The target is the bacterial pyrroloquinoline quinone biosynthesis peptide chaperone PqqD.

Target sequence: MPSIGEIRSPGASTDRMMSDLHLPRLGRGVRLKYDPVRQTQMLLRPEGALALNSSATVVLELCDGKRTVQEIIAELEAKYESTDIADDIRDLLASLAELGVVVYADR

Starting minibinder sequence: MSKKELIIETNTLLQAYYALLSFRIQFSEQIKKKKNLDSPKKLEKKLKKEIDKYIKIFSKSPNEKIKKQGKKIKRSFKRLLKRLKKYIKKNQ

Structure prediction before any mutation:
């Protein structure tokens, strides 16, 4: 289903506006699971498992299909008291979507 | 390229993006002069090591999608390194 043209945020670049309105969620068969032996979160996919650092865990826990990319960025900027990480968050989420780790839910 | 090798390279790409995010956060903390941080020079050294590691892996991938994403993240890492070097020079 196309993420059609409901993306119309004022005051941001066109690229940021288009990506900022998506609602990322974990893709089919993708889960987060804590591994107590490794003491780390694992990203579980049908293809295999990947250990996550704390920053990746925080980002992926916010991918619940109910927060826009804009809302995820705002939460992380508040958490880290930073305005320098928005583009990195956008790039990460776009790459995760391209790889099928996250998908976009329509509202 | 085998399915197993693609999975491994995809996971490596995800790890590189996660590392990039972590370095961006650490650099933001340096700018805000938060306490209990590595020195900016130590952060620069770590960042150079990560750039060298990931560039080597992705440039040799037979998968064009992996190589394309690797080039994108290489530019992001190098841009961050340039900003950090400028920060160090300005604040020495």
């Amino acid at each position: 289903m196309p993420s059609i043209g409901e993306i119309r945020s004022p005051g941001a670049s066109t690229d940021r506006m288009m990506s900022d309105l998506h609602l990322p969620r974990l893709g089919r068969g993708v889960r987060l699971k804590y591994d107590p032996v490794r003491q780390t979160q694992m990203l579980l996919r049908p293809e295999g498992a990947l250990a996550l650092n704390s920053s990746a865990t925080v980002v992926l826990e916010l991918c619940d299909g109910k927060r826009t990319v804009q809302e995820i960025i705002a939460e992380l900027e508040a958490k880290y008291e930073s305005t320098d990480i928005a583009d990195d968050i956008r790039d990460l989420l776009a790459s995760l979507a391209e790889l099928g780790v996250v998908v976009y839910a329509d509202r | 390229m085998s399915k197993k090798e693609l999975i491994i390279e995809t996971n490596t790409l995800l790890q590189a993006y996660y590392a990039l995010l972590s370095f961006r956060i650490q650099f933001s903390e340096q700018i805000k002069k938060k306490k209990n941080l590595d020195s900016p020079k130590k952060l620069e050294k770590k960042l150079k090591k990560e750039i060298d590691k990931y560039i080597k892996i992705f440039s040799k991938s037979p998968n064009e999608k992996i190589k394309k994403q690797g080039k994108k993240i290489k530019r992001s890492f190098k841009r961050l390194l340039k900003r950090l070097k400028k920060y160090i020079k300005k604040n020495q």

All structures and effects described here are computed predictions, and none has been tested by experiment.

What happens when the starting binder takes the loop mutation Lys34→Val?

Prediction: Predicted affinity stays about the same. Neither lysine nor valine makes lasting contact with the target here, and the loss of a contact between binder Tyr18 and target Leu96 has no evident cost. The starting design remains the parent, the design on which the next trial builds.

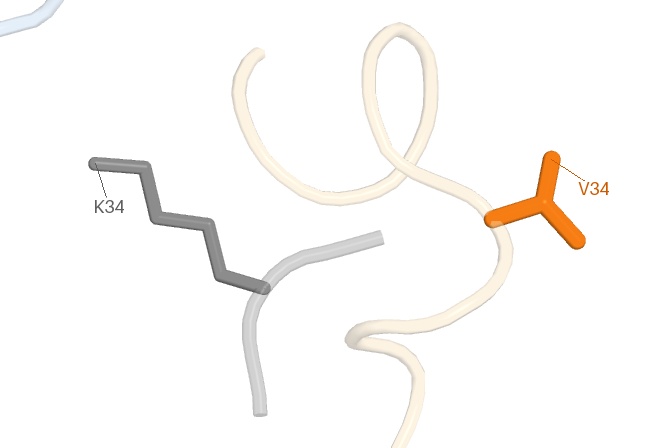
Lys34→Val, with the old binder laid onto the new pose, shows the old side chain in gray and the new in orange; target residues, blue in close-ups, are too distant to be drawn. These views use one predicted model apiece and draw its polar contacts as dashes; only those that persist from model to model count as bonds in the text.

How does Leu20→Asp, in the binder's first helix, affect binding?

Prediction: Predicted affinity falls sharply. Binder Leu20 only grazes target Asp88, and the variant cannot be placed reliably on the target. Repulsion between the two aspartates is a plausible cause, though no dependable structure confirms it. Leucine stays.

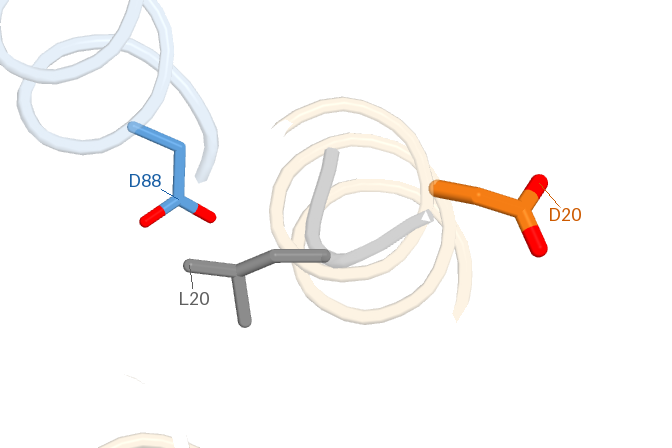
Leu20→Asp is shown beside target Asp88, with the variant laid onto the parent's pose.

What does Lys34→Asn do in the binder's loop?

Prediction: Predicted affinity is essentially unchanged. Like valine, asparagine finds no stable partner, and binder Tyr18 again loses touch with target Leu96. The parent is kept.

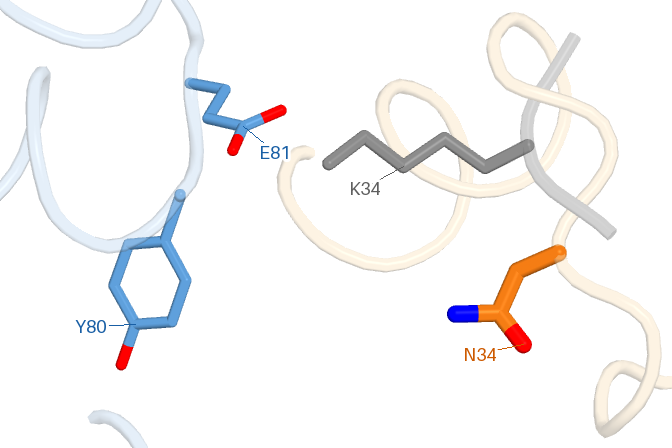
Lys34→Asn is shown with target Tyr80 and Glu81.

What follows from Leu14→Asn + Ser76→Ala, in the binder's first and third helices?

Prediction: Predicted affinity holds roughly level. Binder Leu14 lies against target Leu50, Leu96, Leu99 and Val101, of which the polar asparagine keeps only Leu96. Binder position 76 makes no steady contact either way, while binder Arg24 gains one with target Asp84. The contacts do not explain why giving up this hydrophobic packing costs so little. Neither mutation is kept.

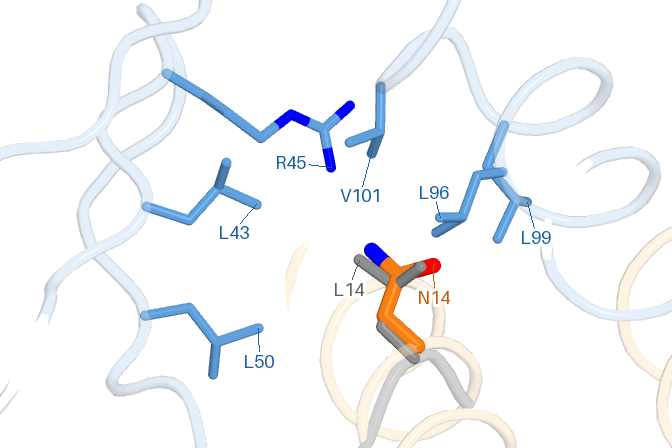
Leu14→Asn is shown among target residues including Leu50, Leu96, Leu99 and Val101.

How does the binder respond to Thr10→Arg in its first helix?

Prediction: Predicted affinity rises greatly. Both side chains rest against target Leu99, and binder Lys65 gains a salt bridge to target Glu98. Arginine's long stem and positive tip may suit a spot where a leucine adjoins an acid, although its own contacts show no new partner here. This variant becomes the parent.

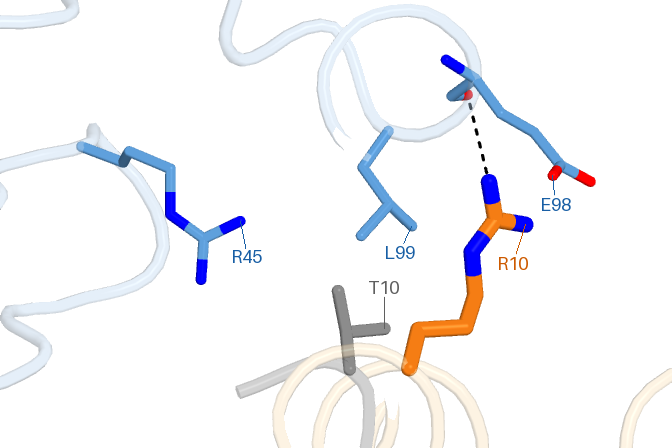
Thr10→Arg is shown with target Arg45, Glu98 and Leu99.

What is the effect of Ser28→Asn + Lys65→Glu, in the binder's first and third helices?

Prediction: The pair is predicted to boost binding. Binder Ser28 merely brushes target Tyr80, Glu81 and Ser82, whereas the longer asparagine hydrogen-bonds to Ser82 and Asp84 in a target loop. Binder position 65 gives up its salt bridge to target Glu98, and binder Arg24 gains contact with target Asp84. The new hydrogen bonds are a likely source of the gain, but this trial cannot separate the mutations. Both pass into the new parent.

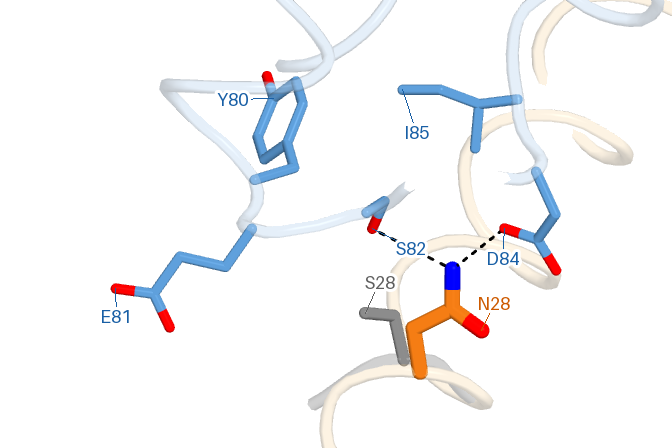
Ser28→Asn is shown with target Tyr80, Glu81, Ser82, Asp84 and Ile85.

What comes of Tyr18→Val, midway along the binder's first helix?

Prediction: Predicted affinity decreases steeply. Binder Tyr18 hydrogen-bonds to the backbone of target Ala51, contacts target Leu52, Asn53, Ala56 and Leu92, and bonds to that Asn53 through its own backbone. Valine retains only the Ala56 contact, and binder Asn11 and Leu21 also lose contacts. A short, nonpolar side chain probably cannot sustain this network. The parent stands.

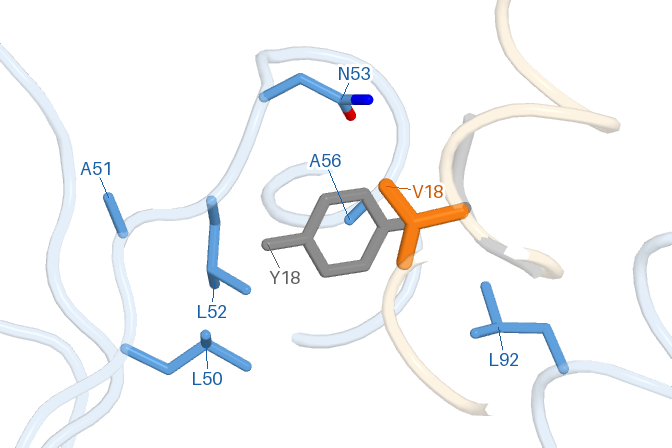
Tyr18→Val is shown with target Leu50 through Asn53, Ala56 and Leu92.

How does Leu21→Met + Asn28→Arg, both in the binder's first helix, compare with the parent?

Prediction: Together they are predicted to diminish binding greatly. Binder Leu21 sits against target Ser55, Ile85, Asp88 and Ile89; methionine trades Ile85 and Asp88 for target Val59. Arginine touches target Ser82 and bonds to the backbone of target Glu81, but loses asparagine's hydrogen bonds. Binder Arg24 loses target Asp84, and a salt bridge that this parent has between binder Lys34 and target Glu81 disappears. Either mutation could be responsible, and both are dropped.

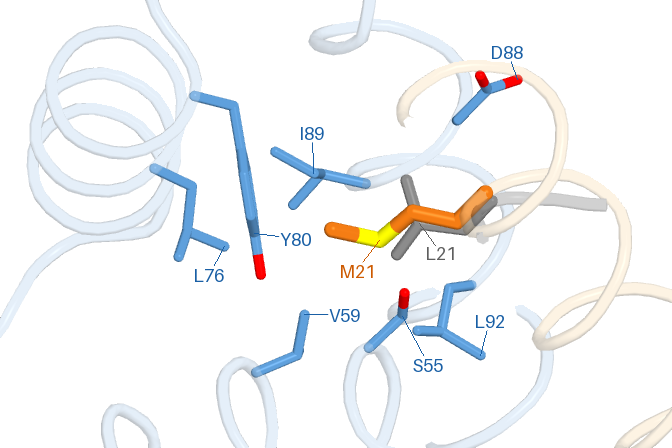
Leu21→Met is shown among target residues including Ser55, Val59, Asp88 and Ile89.

What does Ser22→Pro do in the binder's first helix?

Prediction: Predicted affinity falls a long way. Serine skims target Asn53 and Ser55. Proline settles against Ser55, but binder Leu21 loses target Asp88 and Ile89, and binder Arg24 loses target Asp84. Proline lacks the backbone hydrogen that helices rely on, so it probably distorts this one. It is not kept.

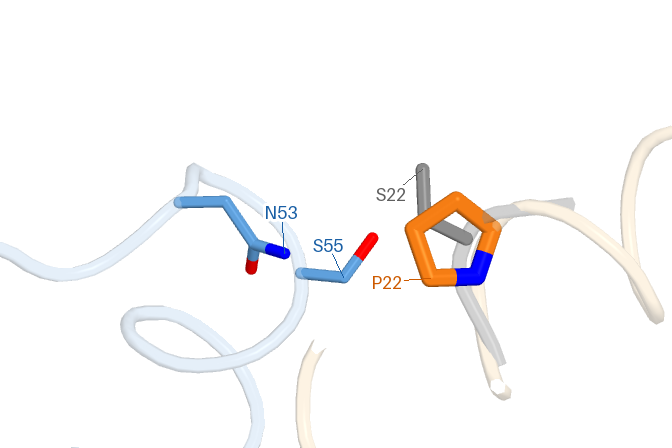
Ser22→Pro is shown with target Asn53 and Ser55.

What happens with Asn28→Tyr + Lys34→Glu, in the binder's first helix and the following loop?

Prediction: Predicted affinity decreases sharply. Tyrosine leans on target Ser82 and Ile85 without asparagine's hydrogen bonds, and the charge reversal removes the salt bridge to target Glu81. Binder Leu21 also loses much of its packing. The blame cannot be divided between the mutations, and neither is retained.

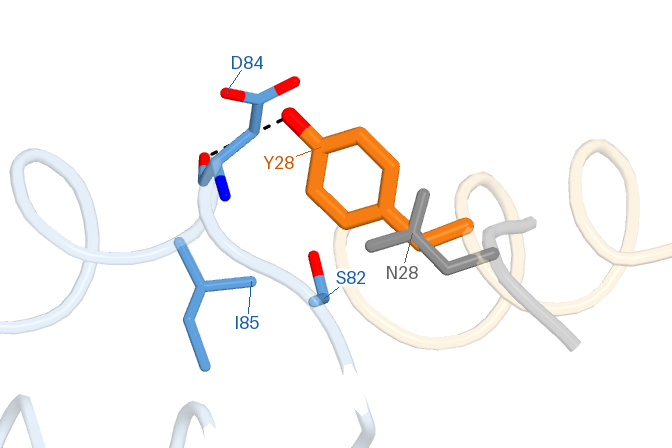
Asn28→Tyr is shown with target Ser82, Asp84 and Ile85.

How does Arg24→Tyr, in the binder's first helix, fare?

Prediction: It is predicted to diminish binding severely. Arginine lies along target Asp84, Ile85 and Asp88 and forms a salt bridge with the last. Tyrosine hydrogen-bonds to Asp84 and the Ile85 backbone but loses that bridge, and binder Asn11 and Tyr18 shed contacts too. Neutral hydrogen bonds seem a poor substitute for positive charge on this acidic patch. Arginine stays.

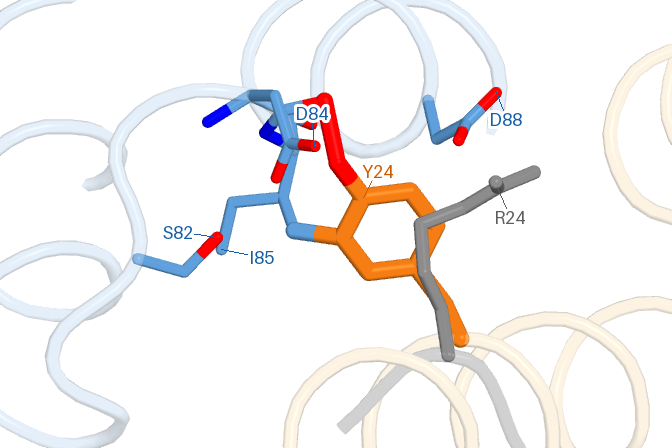
Arg24→Tyr is shown with target Ser82, Asp84, Ile85 and Asp88.

What does the single binder mutation Asn28→Phe do?

Prediction: Predicted affinity falls steeply. Phenylalanine touches target Ser82, but its ring cannot replace the hydrogen bonds to target Ser82 and Asp84. Binder Leu21 and Arg24 lose contacts as well, suggesting that bulk here disturbs the neighboring fit. The parent is unchanged.

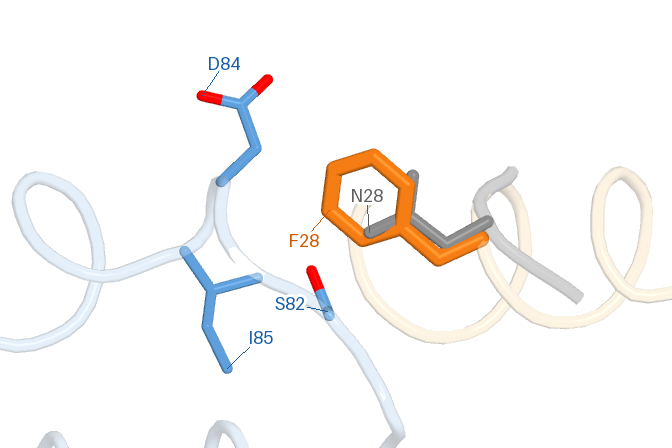
Asn28→Phe is shown with target Ser82, Asp84 and Ile85.

And what does Asn28→Gly do at the same binder position?

Prediction: Predicted affinity decreases, though less than with phenylalanine. Glycine has no hold on the target loop, and contacts shift elsewhere along the helix. Losing the hydrogen bonds appears costly even without added bulk, although glycine's flexibility may contribute. Asparagine is retained.

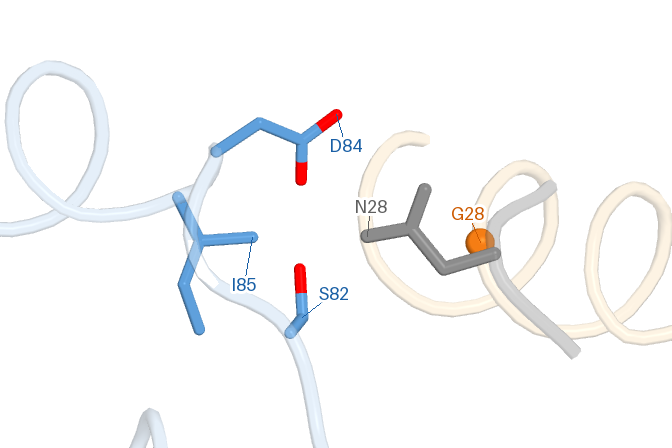
Asn28→Gly is shown with target Ser82, Asp84 and Ile85.

What is the effect of Tyr18→Gln in the binder's first helix?

Prediction: Predicted affinity increases. Glutamine gives up target Leu92 but preserves tyrosine's other contacts, including the bond to the backbone of target Ala51. It adds hydrogen bonds to the side chain and backbone of target Asn53. Binder Gln15 also swaps contact with target Leu50 for a bond to the Ala51 backbone. Taken with the valine result, this suggests that reach and hydrogen bonding matter more here than an aromatic ring. The variant becomes the parent.

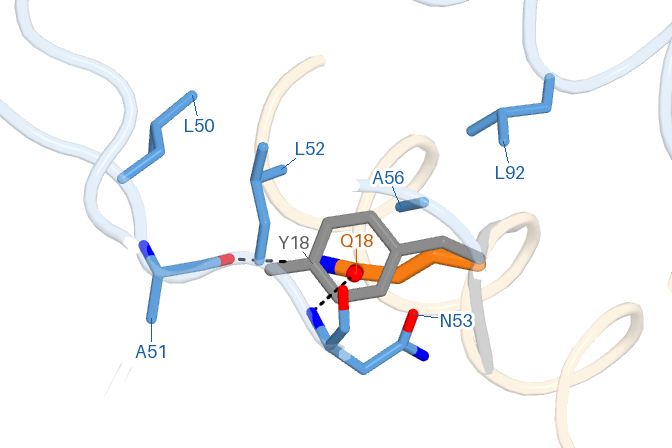
Tyr18→Gln is shown with target Leu50 through Asn53, Ala56 and Leu92.

How does Leu14→Val, in the binder's first helix, affect binding?

Prediction: Predicted affinity hardly moves. In this parent, leucine contacts target Leu96 and Leu99, while valine meets target Leu50, Ser95 and Leu96. As in the earlier trial with asparagine, the position appears tolerant. Leucine stays.

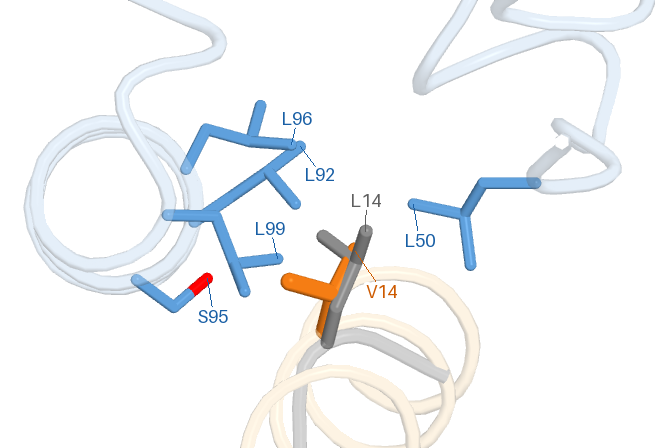
Leu14→Val is shown with target Leu50, Leu92, Ser95, Leu96 and Leu99.

What follows from Ser22→Thr in the binder's first helix?

Prediction: Predicted affinity remains about level. Threonine hydrogen-bonds to target Asn53 and Ser55, which serine only brushes. These bonds may simply replace ones made with water, leaving little net gain. The mutation is not carried forward.

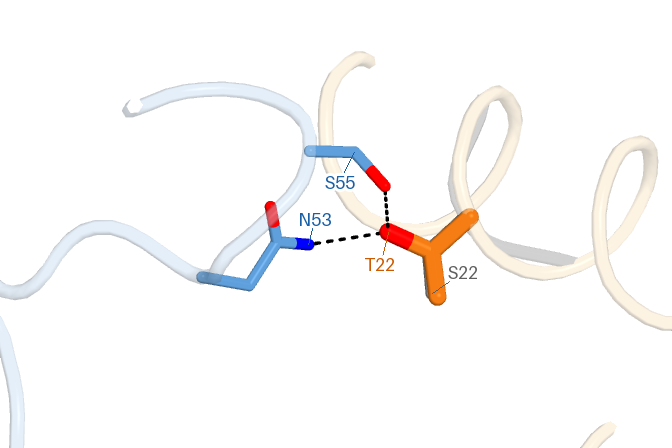
Ser22→Thr is shown with target Asn53 and Ser55.

What about Ser22→Leu at that binder position?

Prediction: There is no appreciable change in predicted affinity. Leucine rests against target Asn53 without hydrogen-bonding to it. Tolerance of both polar and nonpolar side chains supports the idea that proline's effect arises from the backbone. The parent is kept.

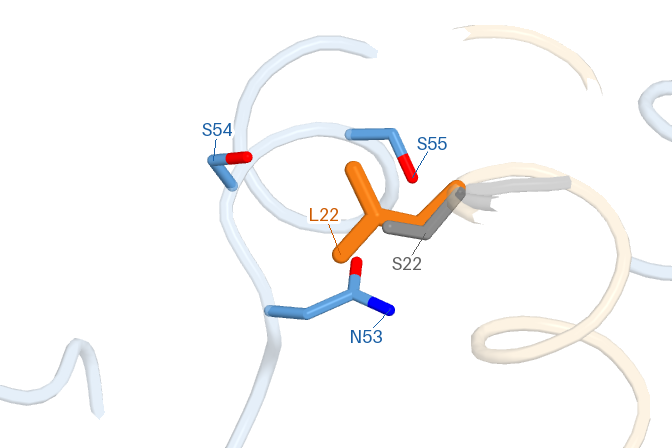
Ser22→Leu is shown with target Asn53, Ser54 and Ser55.

The best design overall carries Thr10→Arg + Tyr18→Gln + Ser28→Asn + Lys65→Glu. Its predicted affinity is far above that of the start, and its interface is modelled with confidence.

Final sequence: MSKKELIIERNTLLQAYQALLSFRIQFNEQIKKKKNLDSPKKLEKKLKKEIDKYIKIFSKSPNEEIKKQGKKIKRSFKRLLKRLKKYIKKNQ

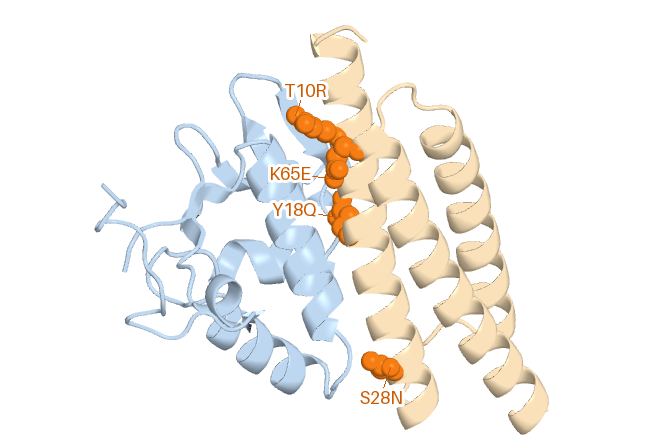
The final complex shows the target in pale blue and the binder in pale orange, with side chains that differ from the start as orange spheres.

Against PqqD, the predictions favor a binder whose first helix carries most of the interface, with positive charges facing the target's acids. Binder Arg24 forms a salt bridge with target Asp88, and in the final design binder Arg10 forms one with target Glu98. Binder Lys34, Lys72 and Arg83 pair with target Glu81, Asp91 and Asp84, respectively, though no trial isolates those bridges. Amide side chains are favored at two binder sites: glutamine at 18, facing target Ala51 and Asn53, and asparagine at 28, facing target Ser82 and Asp84. Binder Leu14, Tyr17, Leu21 and Ile25 supply hydrophobic packing, although position 14 tolerates substitution.

The predictions argue against aspartate at binder position 20, a short nonpolar residue at 18, trading the charge at 24 for tyrosine, and a bulky residue or glycine at 28. At binder position 22, they accept serine, threonine and leucine about equally and strongly disfavor proline.